# Designing a minibinder against acylphosphatase

The target is acylphosphatase from an Armatimonadota bacterium.

Target sequence: MSSIIYRATIVVIGRVQGVGFRYWTVAEVHALRLPVTGTVRNQADGSVEVVAESADRSAIEQLLARLATGPGLARVDAVHPIYESSVERRYTDFKVSF

Starting binder sequence: MSVEELLERIEELLREVVEGKSEEAFAEIMSLYEELQAKIIAEGSVEKLEEAMERLYELYEKYKGNEKFREIYFKIF

The predicted pose of the binder on its target:
């Protein structure tokens, strides 16, 4: 039986660029040992976009909880996830994209 | 290189951007920052990444009037 892969596309709004948010997100995924693949990037409107894929939906929820805090220099004003179910994984690791 | 040595090199290159001496600085700074992150992850200490960012943010506050510095800074950090 193949696992269902969940994907969340998450937009983080606030003072979230120029504060190390992207690399902090990667470090959190590793520190919490989350079985999440995906990417994190800056968007032109000043927000940060995180795409997170996992067979374990609770891992995505744990990541969301951390994104709501952010690194110490960040001020997170809002976190807007859009969820989808997917049978085909798009990402093999979790890293910053540009 | 140690975490401290990597950070010092990044800071030096960022200052060189302000001085107009490092036209190809983006790729080098990004590579050093990724190496710094990899070492911090291997050590299991996310707070060191935050401490490094606090120092880099001090340079941002000092040099944010320089357009090239801002472009490189926001692209990488």

Each effect described here comes from a computer's assessment of a modelled interface, so structures and outcomes alike are predicted, not measured.

## Around target Y23 and the Q17–G20 loop

What do Q37M, L49E and E54D do to the starting design, the first parent? Binder Q37 hydrogen-bonds to target Y23's backbone, L49 touches that tyrosine, and E54 touches target L73.

Predicted affinity falls sharply, and no reliable binding arrangement emerges. Losing a hydrogen bond while putting charge into a nonpolar contact may be responsible.

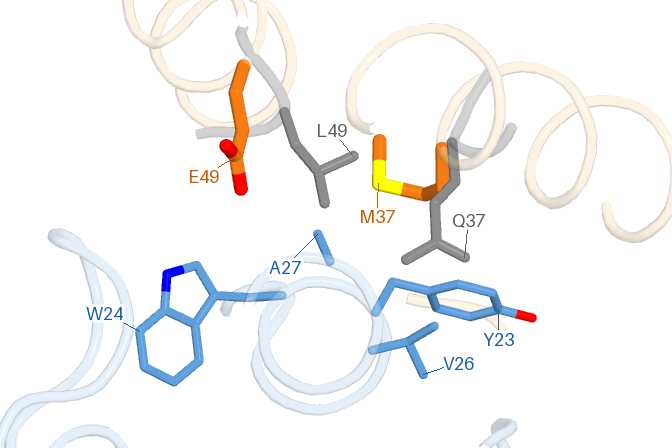
Q37M and L49E overlaid on the parent's pose near target Y23 and V26, with old side chains gray, new ones orange and target residues blue. Only one of the repeated predictions is pictured each time, with dashes for its possible hydrogen bonds; the text counts only contacts that most of the models share.

Binder I41 rests on target A27 and H30, and binder F74 on target Q17 and G18. How does I41M with F74L fare?

Predicted affinity decreases greatly. M41 trades target A27 for V26, while L74 only grazes the loop, perhaps because leucine lacks a flat ring to lay against glycine.

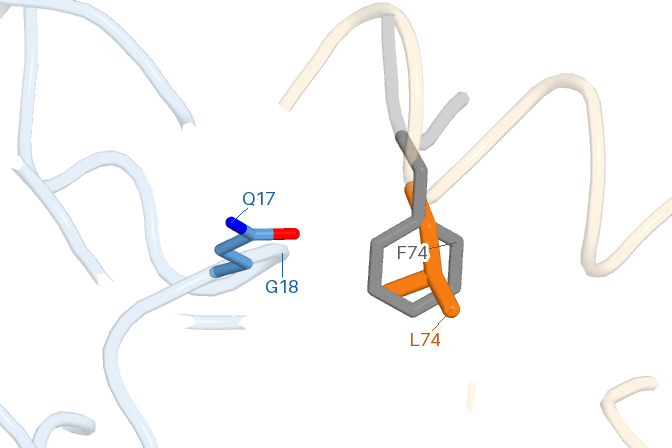
F74L beside target Q17 and G18.

What follows from E34Y, Q37F and M53K? Binder E34 and Q37 hydrogen-bond to target Y23, while M53 covers target V19, G20 and L73.

Predicted affinity falls steeply, and the mutant cannot be placed with confidence. Bulky rings may crowd target Y23, and charged lysine probably suits methionine's nonpolar patch poorly.

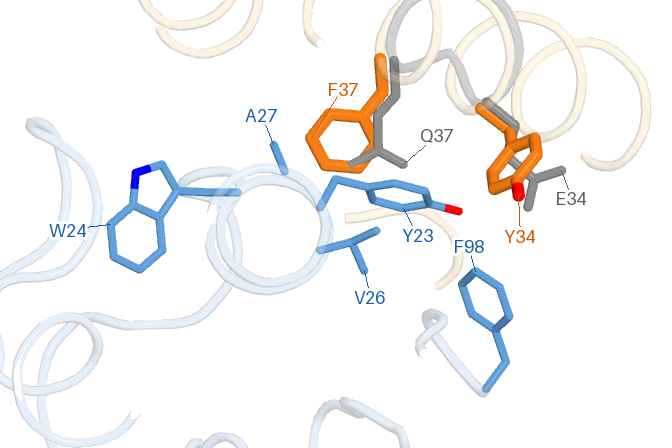
Q37F and E34Y overlaid on the parent's pose near target Y23, V26 and F98.

Binder V46 touches target A27, F74 lies on the target loop, and K75's backbone hydrogen-bonds to target R22. What happens with V46W, F74N and K75Q?

The decrease in predicted affinity is large, with no dependable pose. Tryptophan may be too big for valine's place, and asparagine offers less packing surface than phenylalanine.

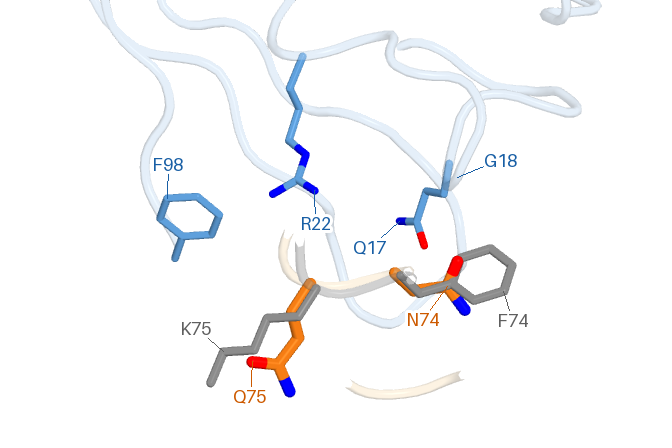
F74N and K75Q near target Q17, G18 and R22.

## Binder helices 2 and 3

How do L49F and Y57L compare with the parent? Binder L49 touches target Y23, while Y57 hydrogen-bonds to target R15 and leans on target L73.

Predicted affinity falls a long way, leaving the binder's placement uncertain. Leucine cannot supply tyrosine's hydrogen bond, and phenylalanine may overfill its space.

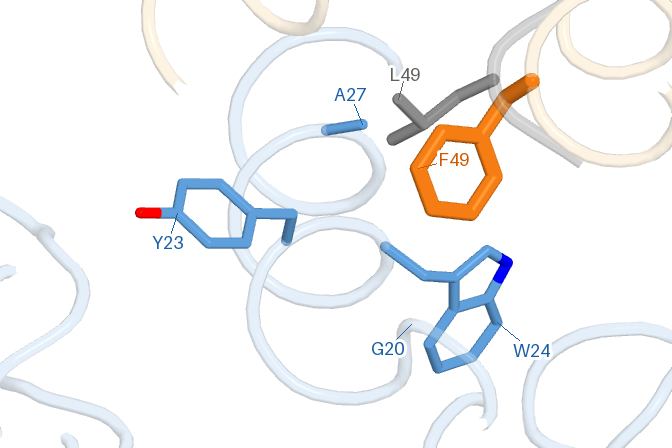
L49F near target G20, Y23, W24 and A27.

What if Q37V, I41L and Y57E replace residues touching target Y23, A27 and R15, respectively?

Predicted affinity decreases. E57 forms a salt bridge with target R15, but V37 lacks glutamine's hydrogen bond, L41 loses target H30, and binder Y73 and F74 each lose a hydrogen bond. The charge pair apparently cannot offset these losses.

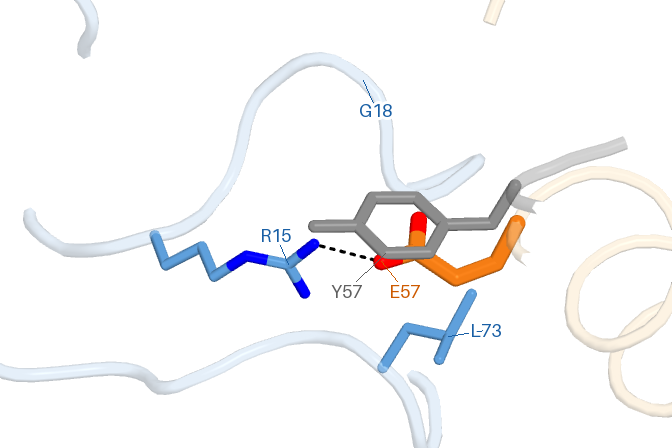
Y57E with target R15, G18 and L73.

Binder Y33 meets target Y23, I41 meets target A27 and H30, and E54 meets target L73. What comes of Y33I, I41K and E54M?

A large fall in predicted affinity results. The binder sits differently, with M54 on target Y23 and neither I33 nor K41 in steady contact. The original ring and isoleucine may help set its orientation.

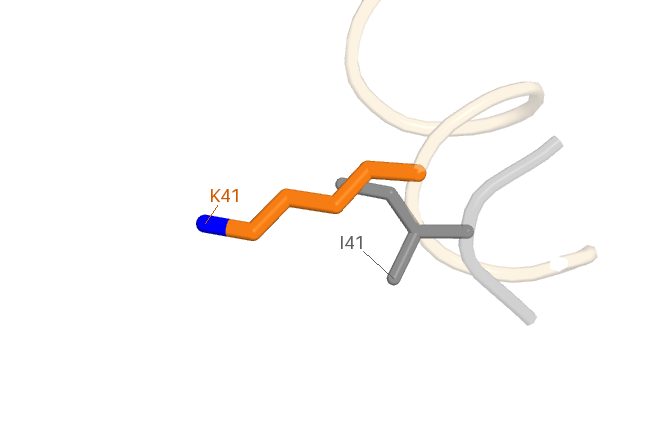
I41K, with the parent binder overlaid on the mutant.

What is the effect of E34G with E50M? Binder E34 hydrogen-bonds to target Y23. E50 lies against target W24 and P71 and hydrogen-bonds to target G72's backbone.

Predicted affinity decreases sharply, and no convincing complex emerges. Both carboxylates are gone, and glycine may also loosen helix 2.

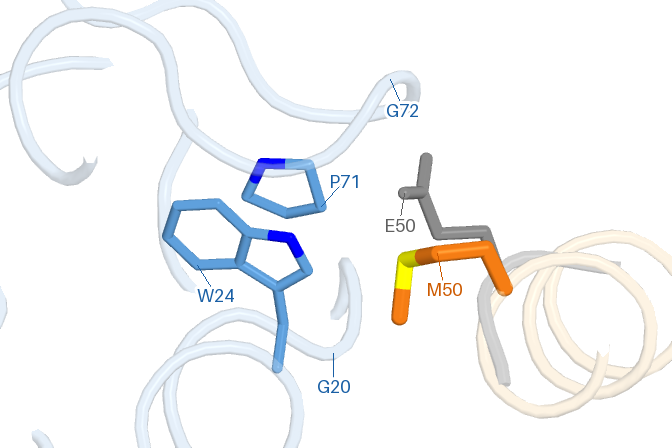
E50M among target G20, W24, P71 and G72.

Binder E50 and M53 reach target P71 and L73, respectively. How does the interface respond to E50F with M53F?

Predicted affinity falls heavily, and the pose is unresolved. Two rigid rings may not fit where flexible chains did, and phenylalanine cannot keep the bond to target G72.

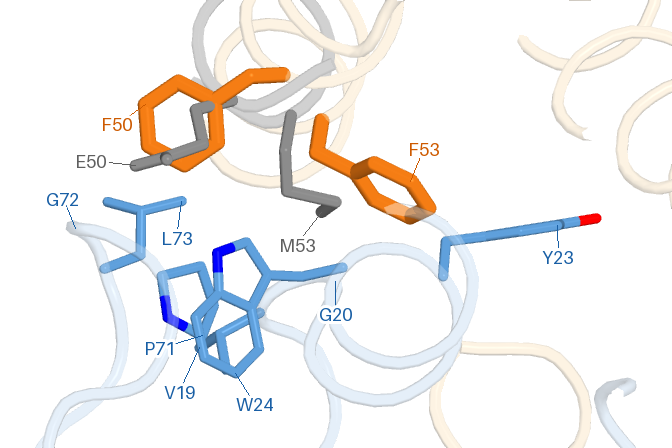
M53F and E50F near target V19, W24, P71 and L73.

## The binder's C-terminal end and the helices alongside

What do K21G, M30K and Y73W bring? Binder K21 sits in a loop without steady target contact, M30 touches target F98, and Y73 packs against target G18 and hydrogen-bonds to its backbone.

Predicted affinity rises, and this mutant becomes the parent. K30 and W73 keep their predecessors' contacts, while G21 still makes none. Binder F77 gains a backbone hydrogen bond with target V19, though Q37 and L49 lose some packing. Better seating of the binder's tail may help, but no single substitution can take the credit.

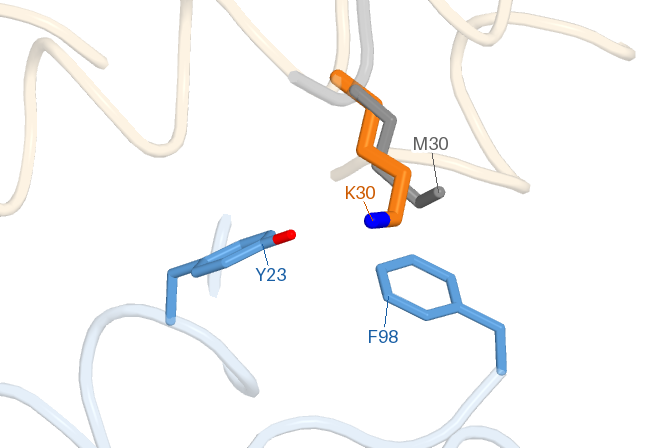
M30K beside target Y23 and F98.

Binder Y33 lies against target Y23, and F74 against target Q17 and G18. Where do Y33H and F74Y lead?

Predicted affinity is about unchanged, so the parent stays. Both new rings keep that packing. Binder positions 34, 37 and 74 lose hydrogen bonds while I41 and L49 gain contacts, changes that may cancel.

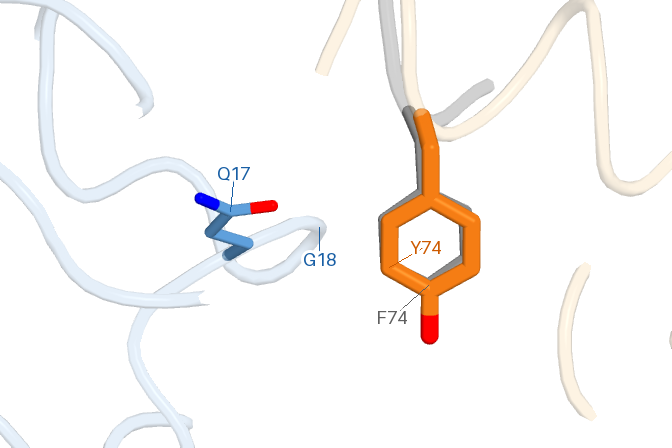
F74Y next to target Q17 and G18.

What about I41H with F74N, replacing the isoleucine on target A27 and H30 and the ring on target Q17 and G18?

Predicted affinity decreases steeply. H41 hydrogen-bonds to target H30 but leaves A27, and N74 keeps only a backbone bond to target N42. A new polar contact seems a poor exchange for the lost packing.

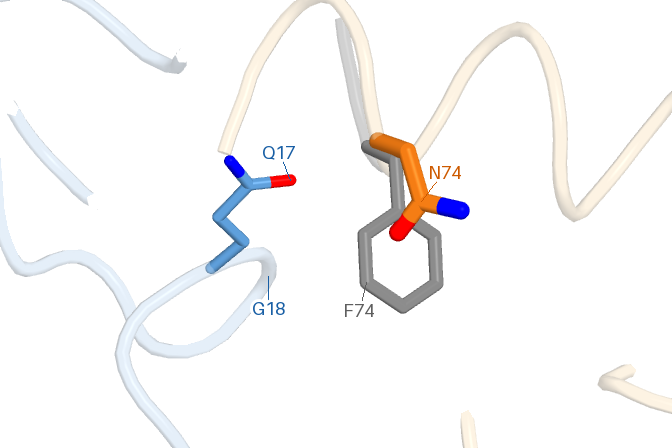
F74N beside target Q17 and G18.

How do I41V and E50Q fare, given that binder I41 touches target A27 and H30, and E50 touches target W24, P71 and G72?

Predicted affinity holds roughly steady, and neither substitution is kept. V41, branched like isoleucine, preserves its contacts. Q50 retains only target P71, suggesting that the bond to G72 is dispensable when the side chain keeps its size and polarity.

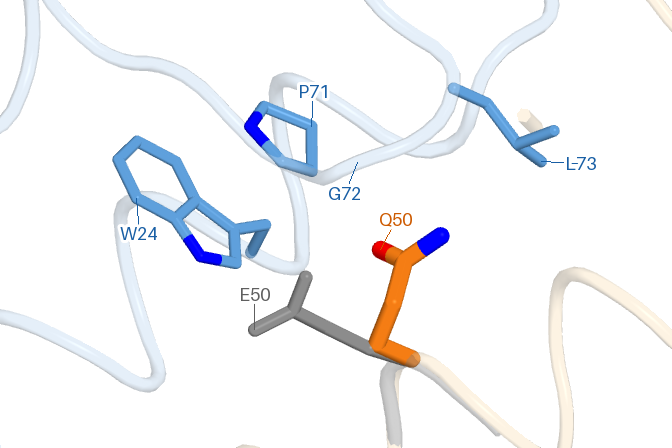
E50Q with target W24, P71, G72 and L73.

Binder Q37 hydrogen-bonds to target Y23's backbone, and F74 covers target Q17 and G18. What results from pairing Q37V with F74Y?

Predicted affinity increases, and both substitutions pass into the new parent. V37 packs against target Y23 without the hydrogen bond. Y74 keeps the loop packing and backbone bonds to target R22 and N42. These contacts do not explain the gain, and both substitutions appeared earlier in mutants that did not improve, so context probably matters.

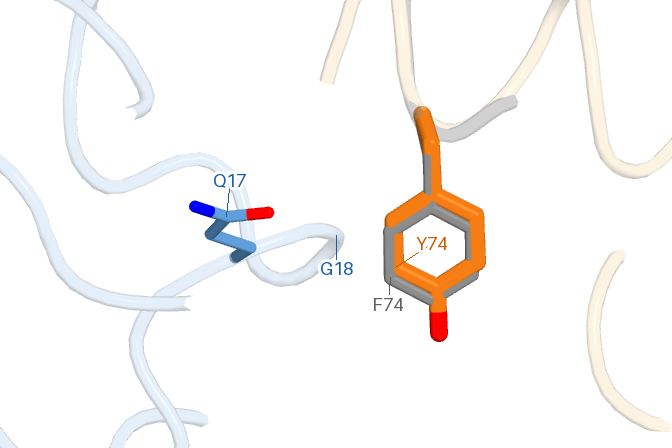
F74Y against target Q17 and G18.

What happens with E34F, E54F and F77T? Binder E34 hydrogen-bonds to target Y23, E54 touches target L73, and F77's backbone pairs with target V19 and G20.

Predicted affinity falls. F54 adds contact with target G72 and T77 with target G18, but hydrogen bonds to target Y23 and V19 vanish, as does binder I76's bond to target R22. The extra packing seems not to compensate.

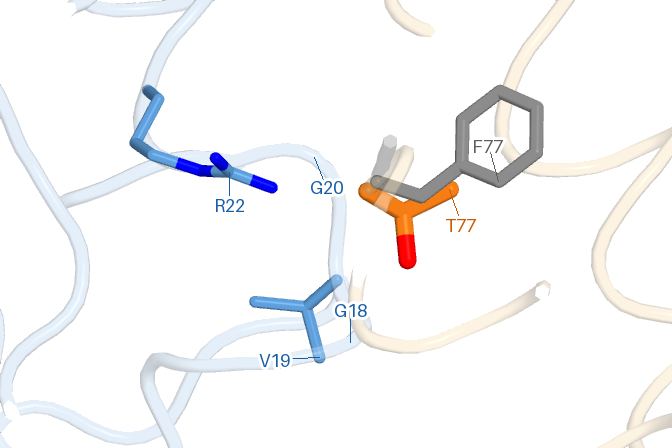
F77T near target G18, V19, G20 and R22.

Binder I41 still sits on target A27 and H30, and Y74 on target Q17 and G18. How do I41Y and Y74H compare?

There is a large decrease in predicted affinity. Y41 adds contact with target V26 and a hydrogen bond to A27's backbone. H74 keeps its backbone bonds but loses the loop packing, which may require a larger, less polar ring.

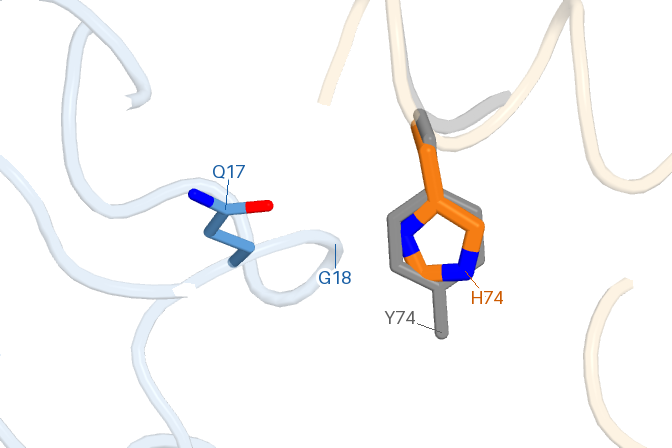
Y74H beside target Q17 and G18.

What do E34V, E50R and K75A do, replacing residues that hydrogen-bond to target Y23, G72 and R22, respectively?

Predicted affinity falls far below the parent's. A75 keeps its backbone bond, but V34 only packs against target Y23, and R50 has no lasting target contact. Long, positive arginine probably fits glutamate's site poorly.

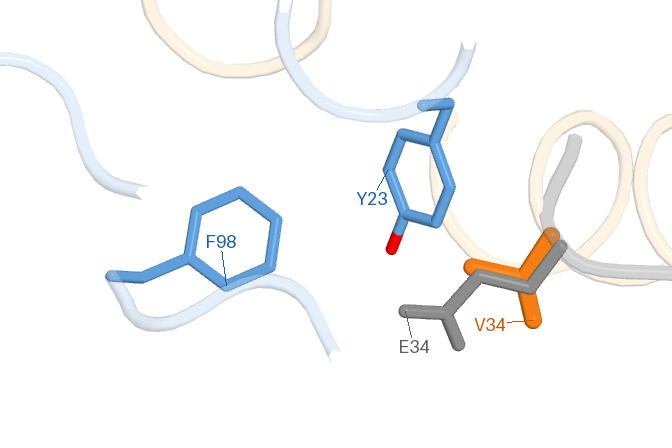
E34V near target Y23 and F98.

## What this target wants from a binder

The best design carries K21G, M30K, Q37V, Y73W and F74Y. Its interface is modelled confidently, and its predicted affinity is far above the starting design's.

Final binder sequence: MSVEELLERIEELLREVVEGGSEEAFAEIKSLYEELVAKIIAEGSVEKLEEAMERLYELYEKYKGNEKFREIWYKIF

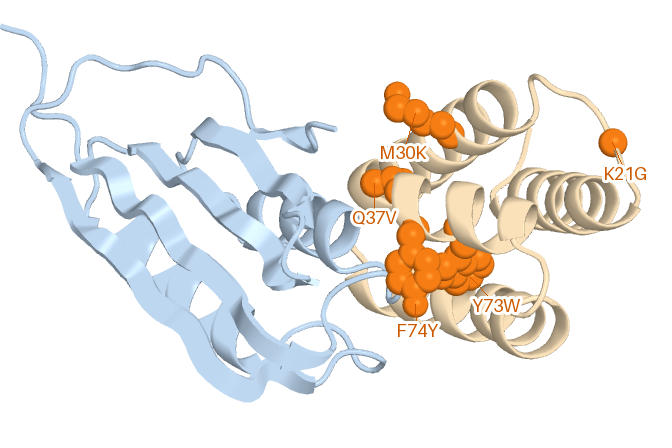
The final complex, with the target pale blue, the binder pale orange and side chains that differ from the start as orange spheres.

The predictions favor large aromatics at binder positions 73 and 74 against target G18, with the backbone of binder residues 74–77 hydrogen-bonding to target V19, G20, R22 and N42. Around target Y23, they favor a ring at binder position 33, glutamate at 34 and, alongside Y74, valine at 37. Target A27 suits compact, branched hydrophobic residues at binder positions 41 and 46. Along helix 3, the preferred set is glutamate or glutamine at 50, flexible methionine at 53, and tyrosine at 57 reaching target R15.

The predictions disfavor mutants with leucine, asparagine or histidine at 74, added bulk or charge at 49 and 53, or nonpolar replacements for E34 and E50. Because every mutant combines substitutions, these preferences for individual positions remain inferences.